Target, a MerR family DNA-binding transcriptional regulator from Actinomycetes: MNIGELSARSGVSPRSLRYYEELGLLTAERSANGYRNYSEPAVELARTIRTMFEIGFSRDDVRQISPCVTGRHDTVDREAVMDTVERMRDEMTQRIDELVATRASLTDFLATR

Starting minibinder: DLLEDLKELLEKLIKMREILEKIKENFMKSSGGDDDDDDVDYLRKEIPLNDEGIKEIKNAIEEEAKN

A model of the two together, with the target as the first chain:
Amino acid sequence: MNIGELSARSGVSPRSLRYYEELGLLTAERSANGYRNYSEPAVELARTIRTMFEIGFSRDDVRQISPCVTGRHDTVDREAVMDTVERMRDEMTQRIDELVATRASLTDFLATR
Amino acid sequence: DLLEDLKELLEKLIKMREILEKIKENFMKSSGGDDDDDDVDYLRKEIPLNDEGIKEIKNAIEEEAKN
């Protein structure tokens, strides 16, 4: 499929798709005419790459995790993936605790008016 | 803005749940369903903890919106 079809099916903008290709996260075959041709798995991969960036994963983190989406078991560095997952989960738990504490402080302040 | 920060975190937690499930599915396929997979066991425990975080933040959003 072409980049316009991939964009429509994944919900990812063509600009972002070109960026993912520049990073090596997304791969296109070239037709005899030089046009980009993406395979069917690229739809879920593109969507998942965007999701990971929206969470706050770094480019290196996304590169390590992306093979899990394509079923590339032989290219997955399990230790690196699990280290990244543990770090991100710890950060999210800490952020939950911070926002809950902020809310508790604001509630106490308002109640004393 | 606390309400905006809570909503942003909620979106990230929901997206993180999706990523955790994809990683777990991949590891389960490569291990053939072996019960000895420590990485899968970690993910099996972490997904419910992520769901508890989602519930906690949803409740905080609801309480904040009442005030």
């Amino acid at each position: 499929m072409n980049i316009g079809e991939l964009s429509a099916r994944s919900g990812v903008s063509p600009r972002s798709l070109r960026y993912y290709e520049e990073l090596g996260l997304l791969t296109a075959e070239r037709s005899a005419n030089g046009y980009r041709n993406y395979s069917e798995p690229a739809v879920e991969l593109a969507r998942t790459i965007r999701t990971m960036f929206e969470i706050g994963f770094s480019r290196d983190d996304v590169r390590q995790i992306s093979p899990c989406v394509t079923g590339r078991h032989d290219t997955v560095d399990r230790e690196a993936v699990m280290d990244t997952v543990e770090r991100m989960r710890d950060e999210m738990t800490q952020r939950i605790d911070e926002l809950v504490a902020t809310r508790a402080s604001l509630t106490d302040f308002l109640a004393t008016r | 803005d606390l309400l905006e920060d809570l909503k942003e975190l909620l979106e990230k937690l929901i997206k993180m749940r999706e990523i955790l499930e994809k990683i777990k599915e991949n590891f389960m396929k490569s291990s053939g369903g072996d019960d000895d997979d420590d990485d899968v066991d970690y993910l099996r425990k972490e997904i419910p903890l992520n769901d508890e975080g989602i519930k906690e933040i949803k409740n905080a959003i609801e309480e904040e919106a009442k005030n």

The site was a largely helical surface of the target, with hydrophobic residues such as I55, M82, M92, I96 and L99 lying among charged ones such as R78, R89 and R103. The binder met it with two helices joined by a loop. All structures here were computed, and all outcomes came from a model's scoring of the interface rather than from measurement.

## Round 1

The binder replacements D39M and E64L were together predicted to be beneficial. Both sat in the second helix. D39 had formed a salt bridge with target R78 and touched M82, whereas methionine lay against R78, V81 and M82. L64 rested on target R103, which glutamate had only grazed. Arginine has a hydrocarbon stem as well as a charged tip, so added nonpolar contact may have helped at either position. The pair was carried forward.

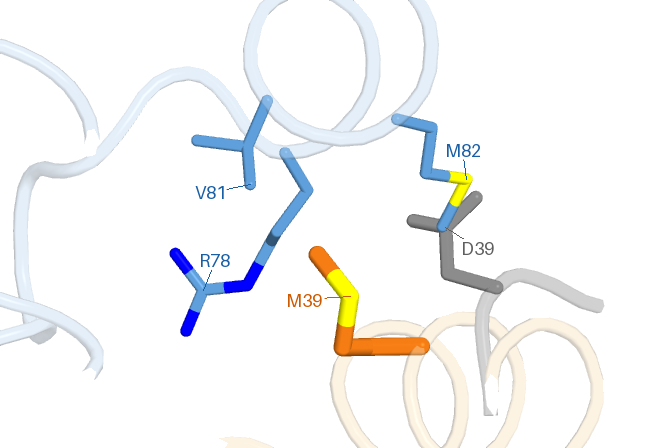
D39M beside target R78, V81 and M82, with the old side chain gray, the new one orange and target residues blue. Only one of the repeated predictions is pictured each time, with dashes for its possible hydrogen bonds; the discussion ignores those that don't recur across predictions.

## Round 2

With F27H and L64E, predicted affinity was far lower than for the best design so far. F27, in the first helix, had spanned target C68, H73 and R78. Histidine hydrogen-bonded to H73 but left the other two, while the return to E64 gave up most contact with R103. Both losses of nonpolar surface could have contributed.

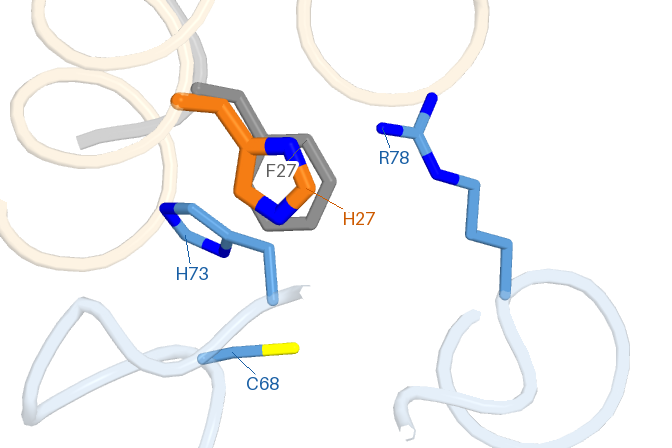
F27H with target C68, H73 and R78.

## Round 3

L6H and I23M, both in the first helix, were predicted to be neutral and were not kept. H6 preserved leucine's contact with target L99 and added a hydrogen bond to R103. M23 stayed on C68 but traded V69 for I65. Binder L2 and D5 meanwhile slipped off L99, so gains and losses may have balanced.

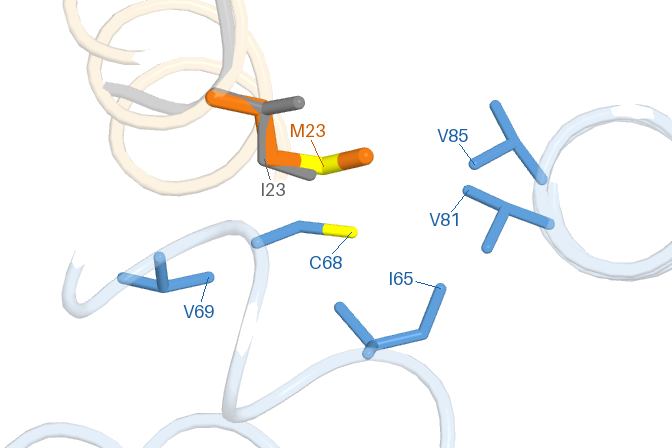
I23M among target I65, C68, V69, V81 and V85.

## Round 4

The variant carrying L20M and E46D was inferior by the score. M20, in the first helix, retained target V85 and reached R89. Across on the second helix, the shorter D46 kept the salt bridge to R89 but lost V85. Either change could have disturbed the fit around these shared partners.

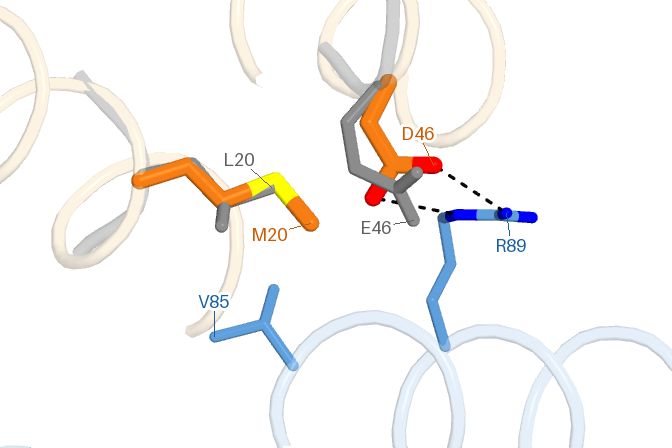
E46D and L20M near target V85 and R89.

## Round 5

D5G with I19L was computed to be unfavorable. Glycine removed a salt bridge to target R95 and most contact with L99, and it also tends to destabilize helices. Further along the first helix, L19 touched M52 and I55 where isoleucine had touched T51 and M52. The cost could not be assigned to one replacement.

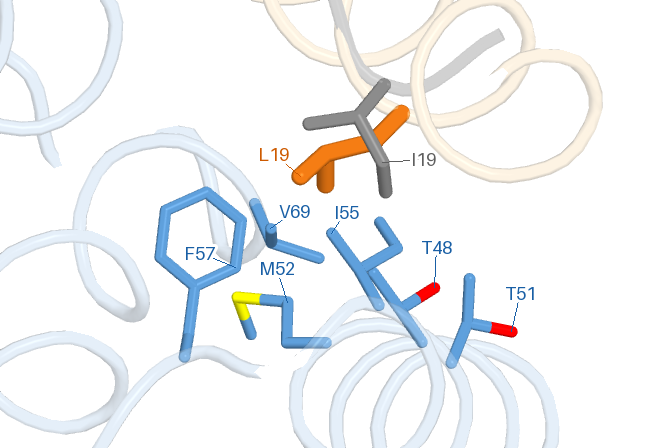
I19L among target T48, T51, M52, I55, F57 and V69.

## Round 6

Y42M and E56K left predicted affinity about the same, and neither was adopted. In the second helix, M42 still covered target M82 and V85 but lacked tyrosine's hydrogen bond to the M82 backbone. K56 remained against I96 and removed a negative charge near D97, without forming a salt bridge.

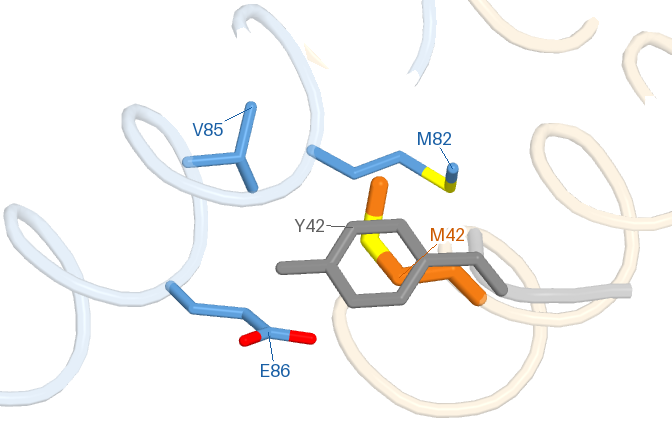
Y42M beside target M82, V85 and E86.

## Round 7

L2A plus L13M was predicted to be deleterious. At the start of the first helix, L2 had reached target L99, T102 and R103, while alanine only brushed L99. M13 held on to M92 but lost I96. Thinner coverage of this hydrophobic stretch was a plausible cause.

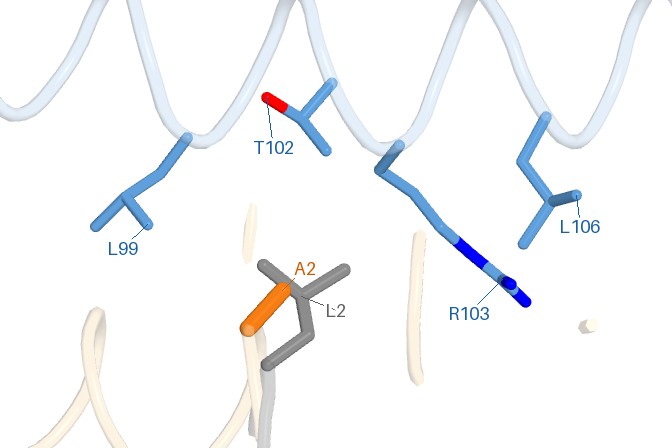
L2A with target L99, T102, R103 and L106.

## Round 8

L6I and F27N were computed to be strongly unfavorable. The model could not place the binder reliably, so there were no new contacts to interpret. L6 had touched target L99, and F27 had covered C68, H73 and R78. Exchanging a large ring for a small amide was the more drastic change and echoed round 2, though isoleucine could also have contributed.

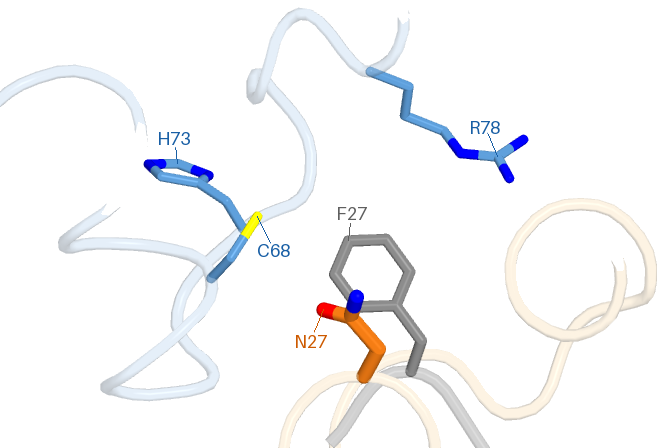
F27N and the target residues C68, H73 and R78.

## Round 9

Y42F with E56R was superior by the score. F42 gave up the backbone hydrogen bond but kept target M82 and V85 and added E86. R56 stayed against I96 and formed a salt bridge with D97, where glutamate had placed like charges together. Binder D37 and D38 also took over from D36 in pairing with R78. Round 6 had removed the same hydroxyl and negative charge without a net gain, so the incoming side chains probably mattered. Both replacements joined the best design so far.

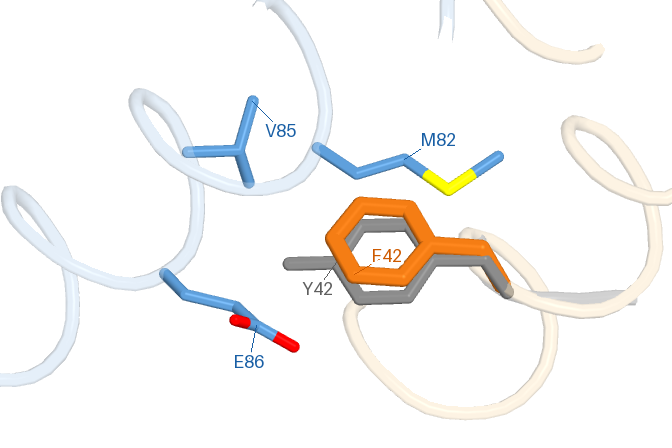
Y42F against target M82, V85 and E86.

## Round 10

D37K and I57M made no appreciable difference to the score and were set aside. In the binder's loop, K37 lost the salt bridge to target R78 and found no stable partner. D38 also let go of R78, but D36 stepped in, suggesting that these aspartates could substitute for one another. M57 touched I96 as isoleucine had.

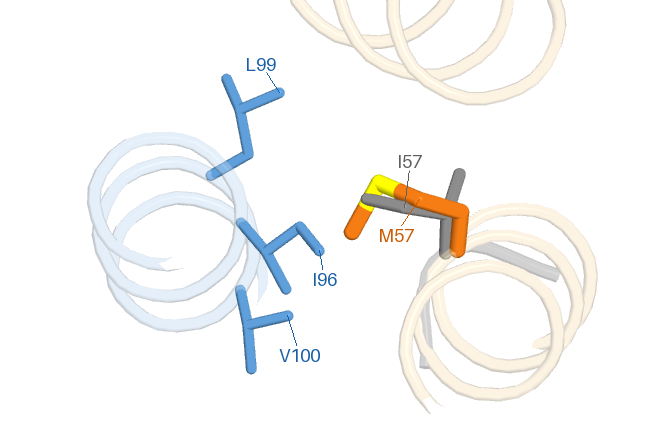
I57M near target I96, L99 and V100.

## Round 11

The combination of F27Y and R56I was predicted to be neutral, leaving the best design so far unchanged. Tyrosine preserved the contacts with target C68, H73 and R78, consistent with a preference for a six-membered aromatic ring. I56 kept I96 but lost the D97 salt bridge, which argued against that bridge alone explaining round 9.

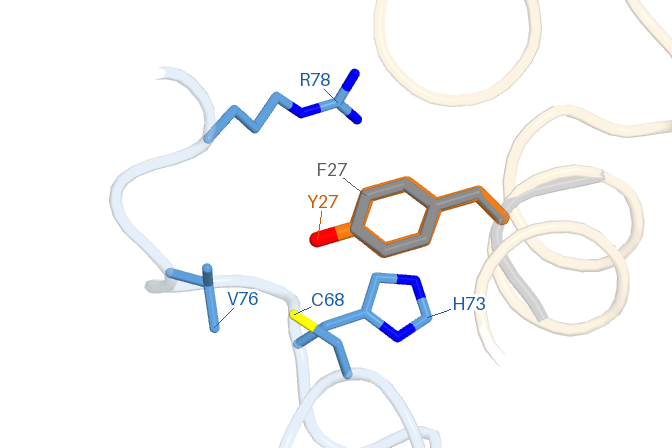
F27Y with target C68, H73, V76 and R78.

## Round 12

Predicted affinity fell sharply with M39Q and E46R. Q39 hydrogen-bonded to target R78 but abandoned V81 and M82. R46 paired with E86, at the expense of V85 and the R89 salt bridge. The new polar contacts apparently could not make up for what was lost.

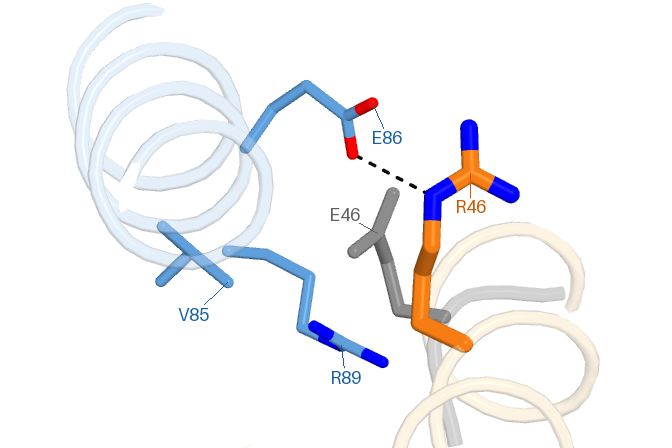
E46R near target V85, E86 and R89.

## Round 13

L13A and I19H gave a design inferior by the score. Alanine still touched target M92 but no longer reached I96. The more polar H19 kept V69 and exchanged T51 for T48. Each position had now been changed in two unfavorable pairs, hinting that the original branched side chains fitted better, although neither was tested alone.

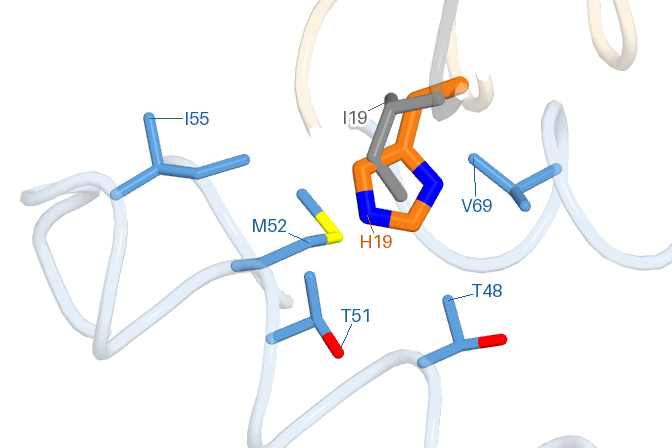
I19H among target T48, T51, M52, I55 and V69.

## Round 14

Bringing I23M and F27Y together was computed to be neutral, and the pair was dropped. M23 added target I65 to C68 and V69, and Y27 matched phenylalanine's contacts. Elsewhere, binder M16 lost M88 and L20 lost V85, possibly offsetting the extra reach.

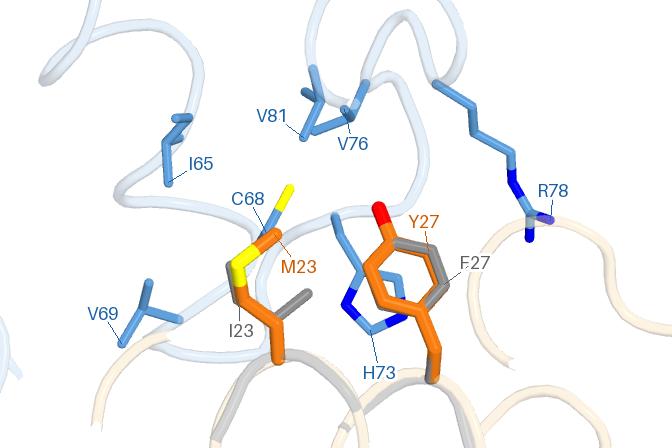
F27Y and I23M with target I65, C68, V69, H73, V76, R78 and V81.

## Round 15

For E46D with A60K, predicted affinity was essentially unchanged, so neither was retained. D46 again kept the salt bridge to target R89 while losing V85. In the second helix, K60 hydrogen-bonded to the backbone of V100 and T102, where alanine had made little contact, but binder L2, E63 and L64 left R103. The tolerance of aspartate here cast some suspicion on L20M in round 4, though K60 might have masked a cost.

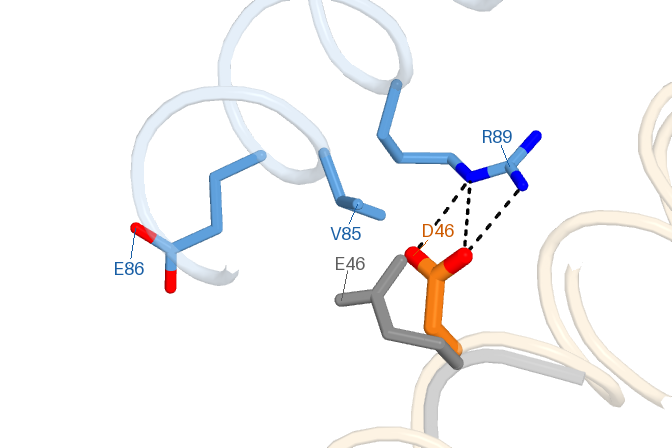
E46D beside target V85, E86 and R89.

## Round 16

K12W and S30H, both in the first helix, were predicted to be deleterious. Tryptophan kept lysine's contact with target I55, hydrogen-bonded to its backbone and reached M92. H30 touched H73 without serine's hydrogen bond. Binder M16 lost M88, and I19 and I23 both lost V69, so the bulkier residues may have shifted the helix.

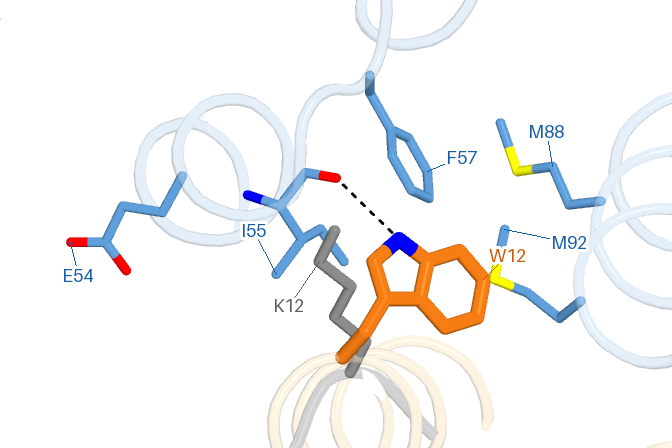
K12W with target E54, I55, F57, M88 and M92.

## Round 17

L9F and G33N came out level by the score and were not carried forward. F9 added target M92 to leucine's contacts with R95, I96 and L99, but binder D5 lost R95 and L99, perhaps cancelling the gain. In the loop, neither G33 nor N33 engaged the target consistently.

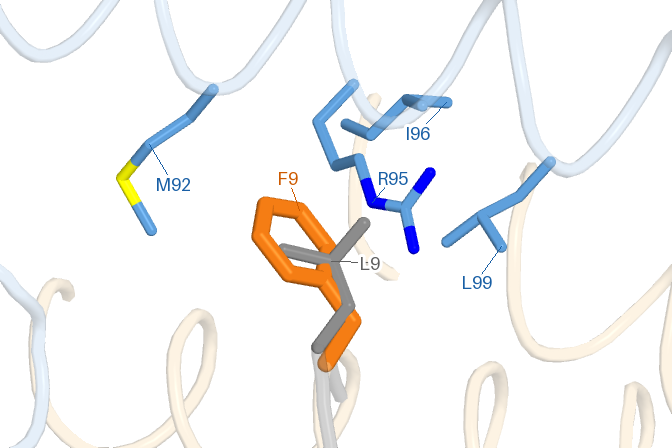
L9F against target M92, R95, I96 and L99.

## Round 18

M16E together with E46Q was predicted to be strongly deleterious. Midway along the first helix, M16 had nestled among target I55, F57, M88 and M92. Glutamate kept only M92 of these and paired with R89, while the uncharged Q46 lost R89 and kept V85. Putting a charge into a hydrophobic cluster was probably costly, as the lost salt bridge at position 46 may also have been.

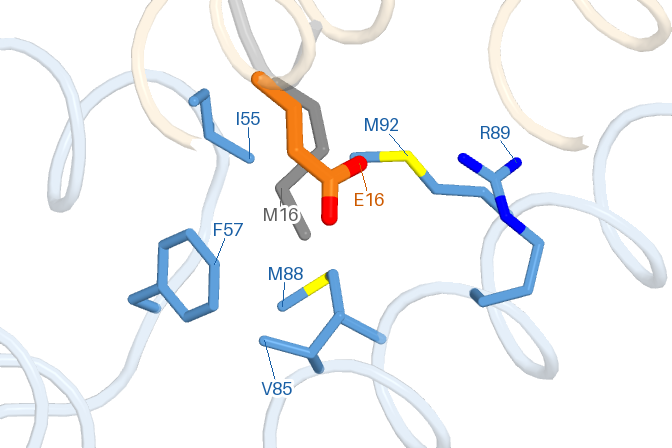
M16E among target I55, F57, V85, M88, R89 and M92.

## The final design

The best design overall came from round 9 and carried D39M, E64L, Y42F and E56R. Its predicted affinity was far higher than that of the starting design, and its interface was modelled with confidence.

Final sequence: DLLEDLKELLEKLIKMREILEKIKENFMKSSGGDDDDDMVDFLRKEIPLNDEGIKRIKNAIEELAKN

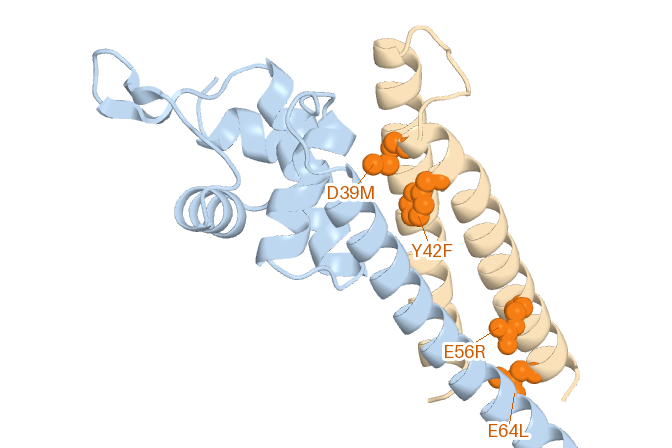
The final complex, with the target pale blue, the binder pale orange and side chains differing from the start shown as orange spheres.

## What this target wants

Because replacements came in pairs, these preferences are inferences. On the binder's first helix, the predictions favored a continuous hydrophobic face: L2, L9 and L13 along target M92 to R103, M16 in the cluster around I55 and F57, I19 by T51 and V69, and L20 on V85. Position 27 suited phenylalanine or tyrosine across target C68, H73 and R78, while position 23 accepted isoleucine or methionine.

On the second helix, they favored M39 and F42 around target M82, and an acidic residue at position 46 facing R89. R56 near target I96 and D97, and L64 by R103, belonged to favorable pairs, though neither the D97 salt bridge nor the R103 contact appeared essential.

The predictions argued against polar replacements for binder M16, F27 or M39, alanine at positions 2 or 13, removing the acid at 46, and adding bulk at 12 and 30 together. New hydrogen bonds or salt bridges generally did not make up for lost hydrophobic contact.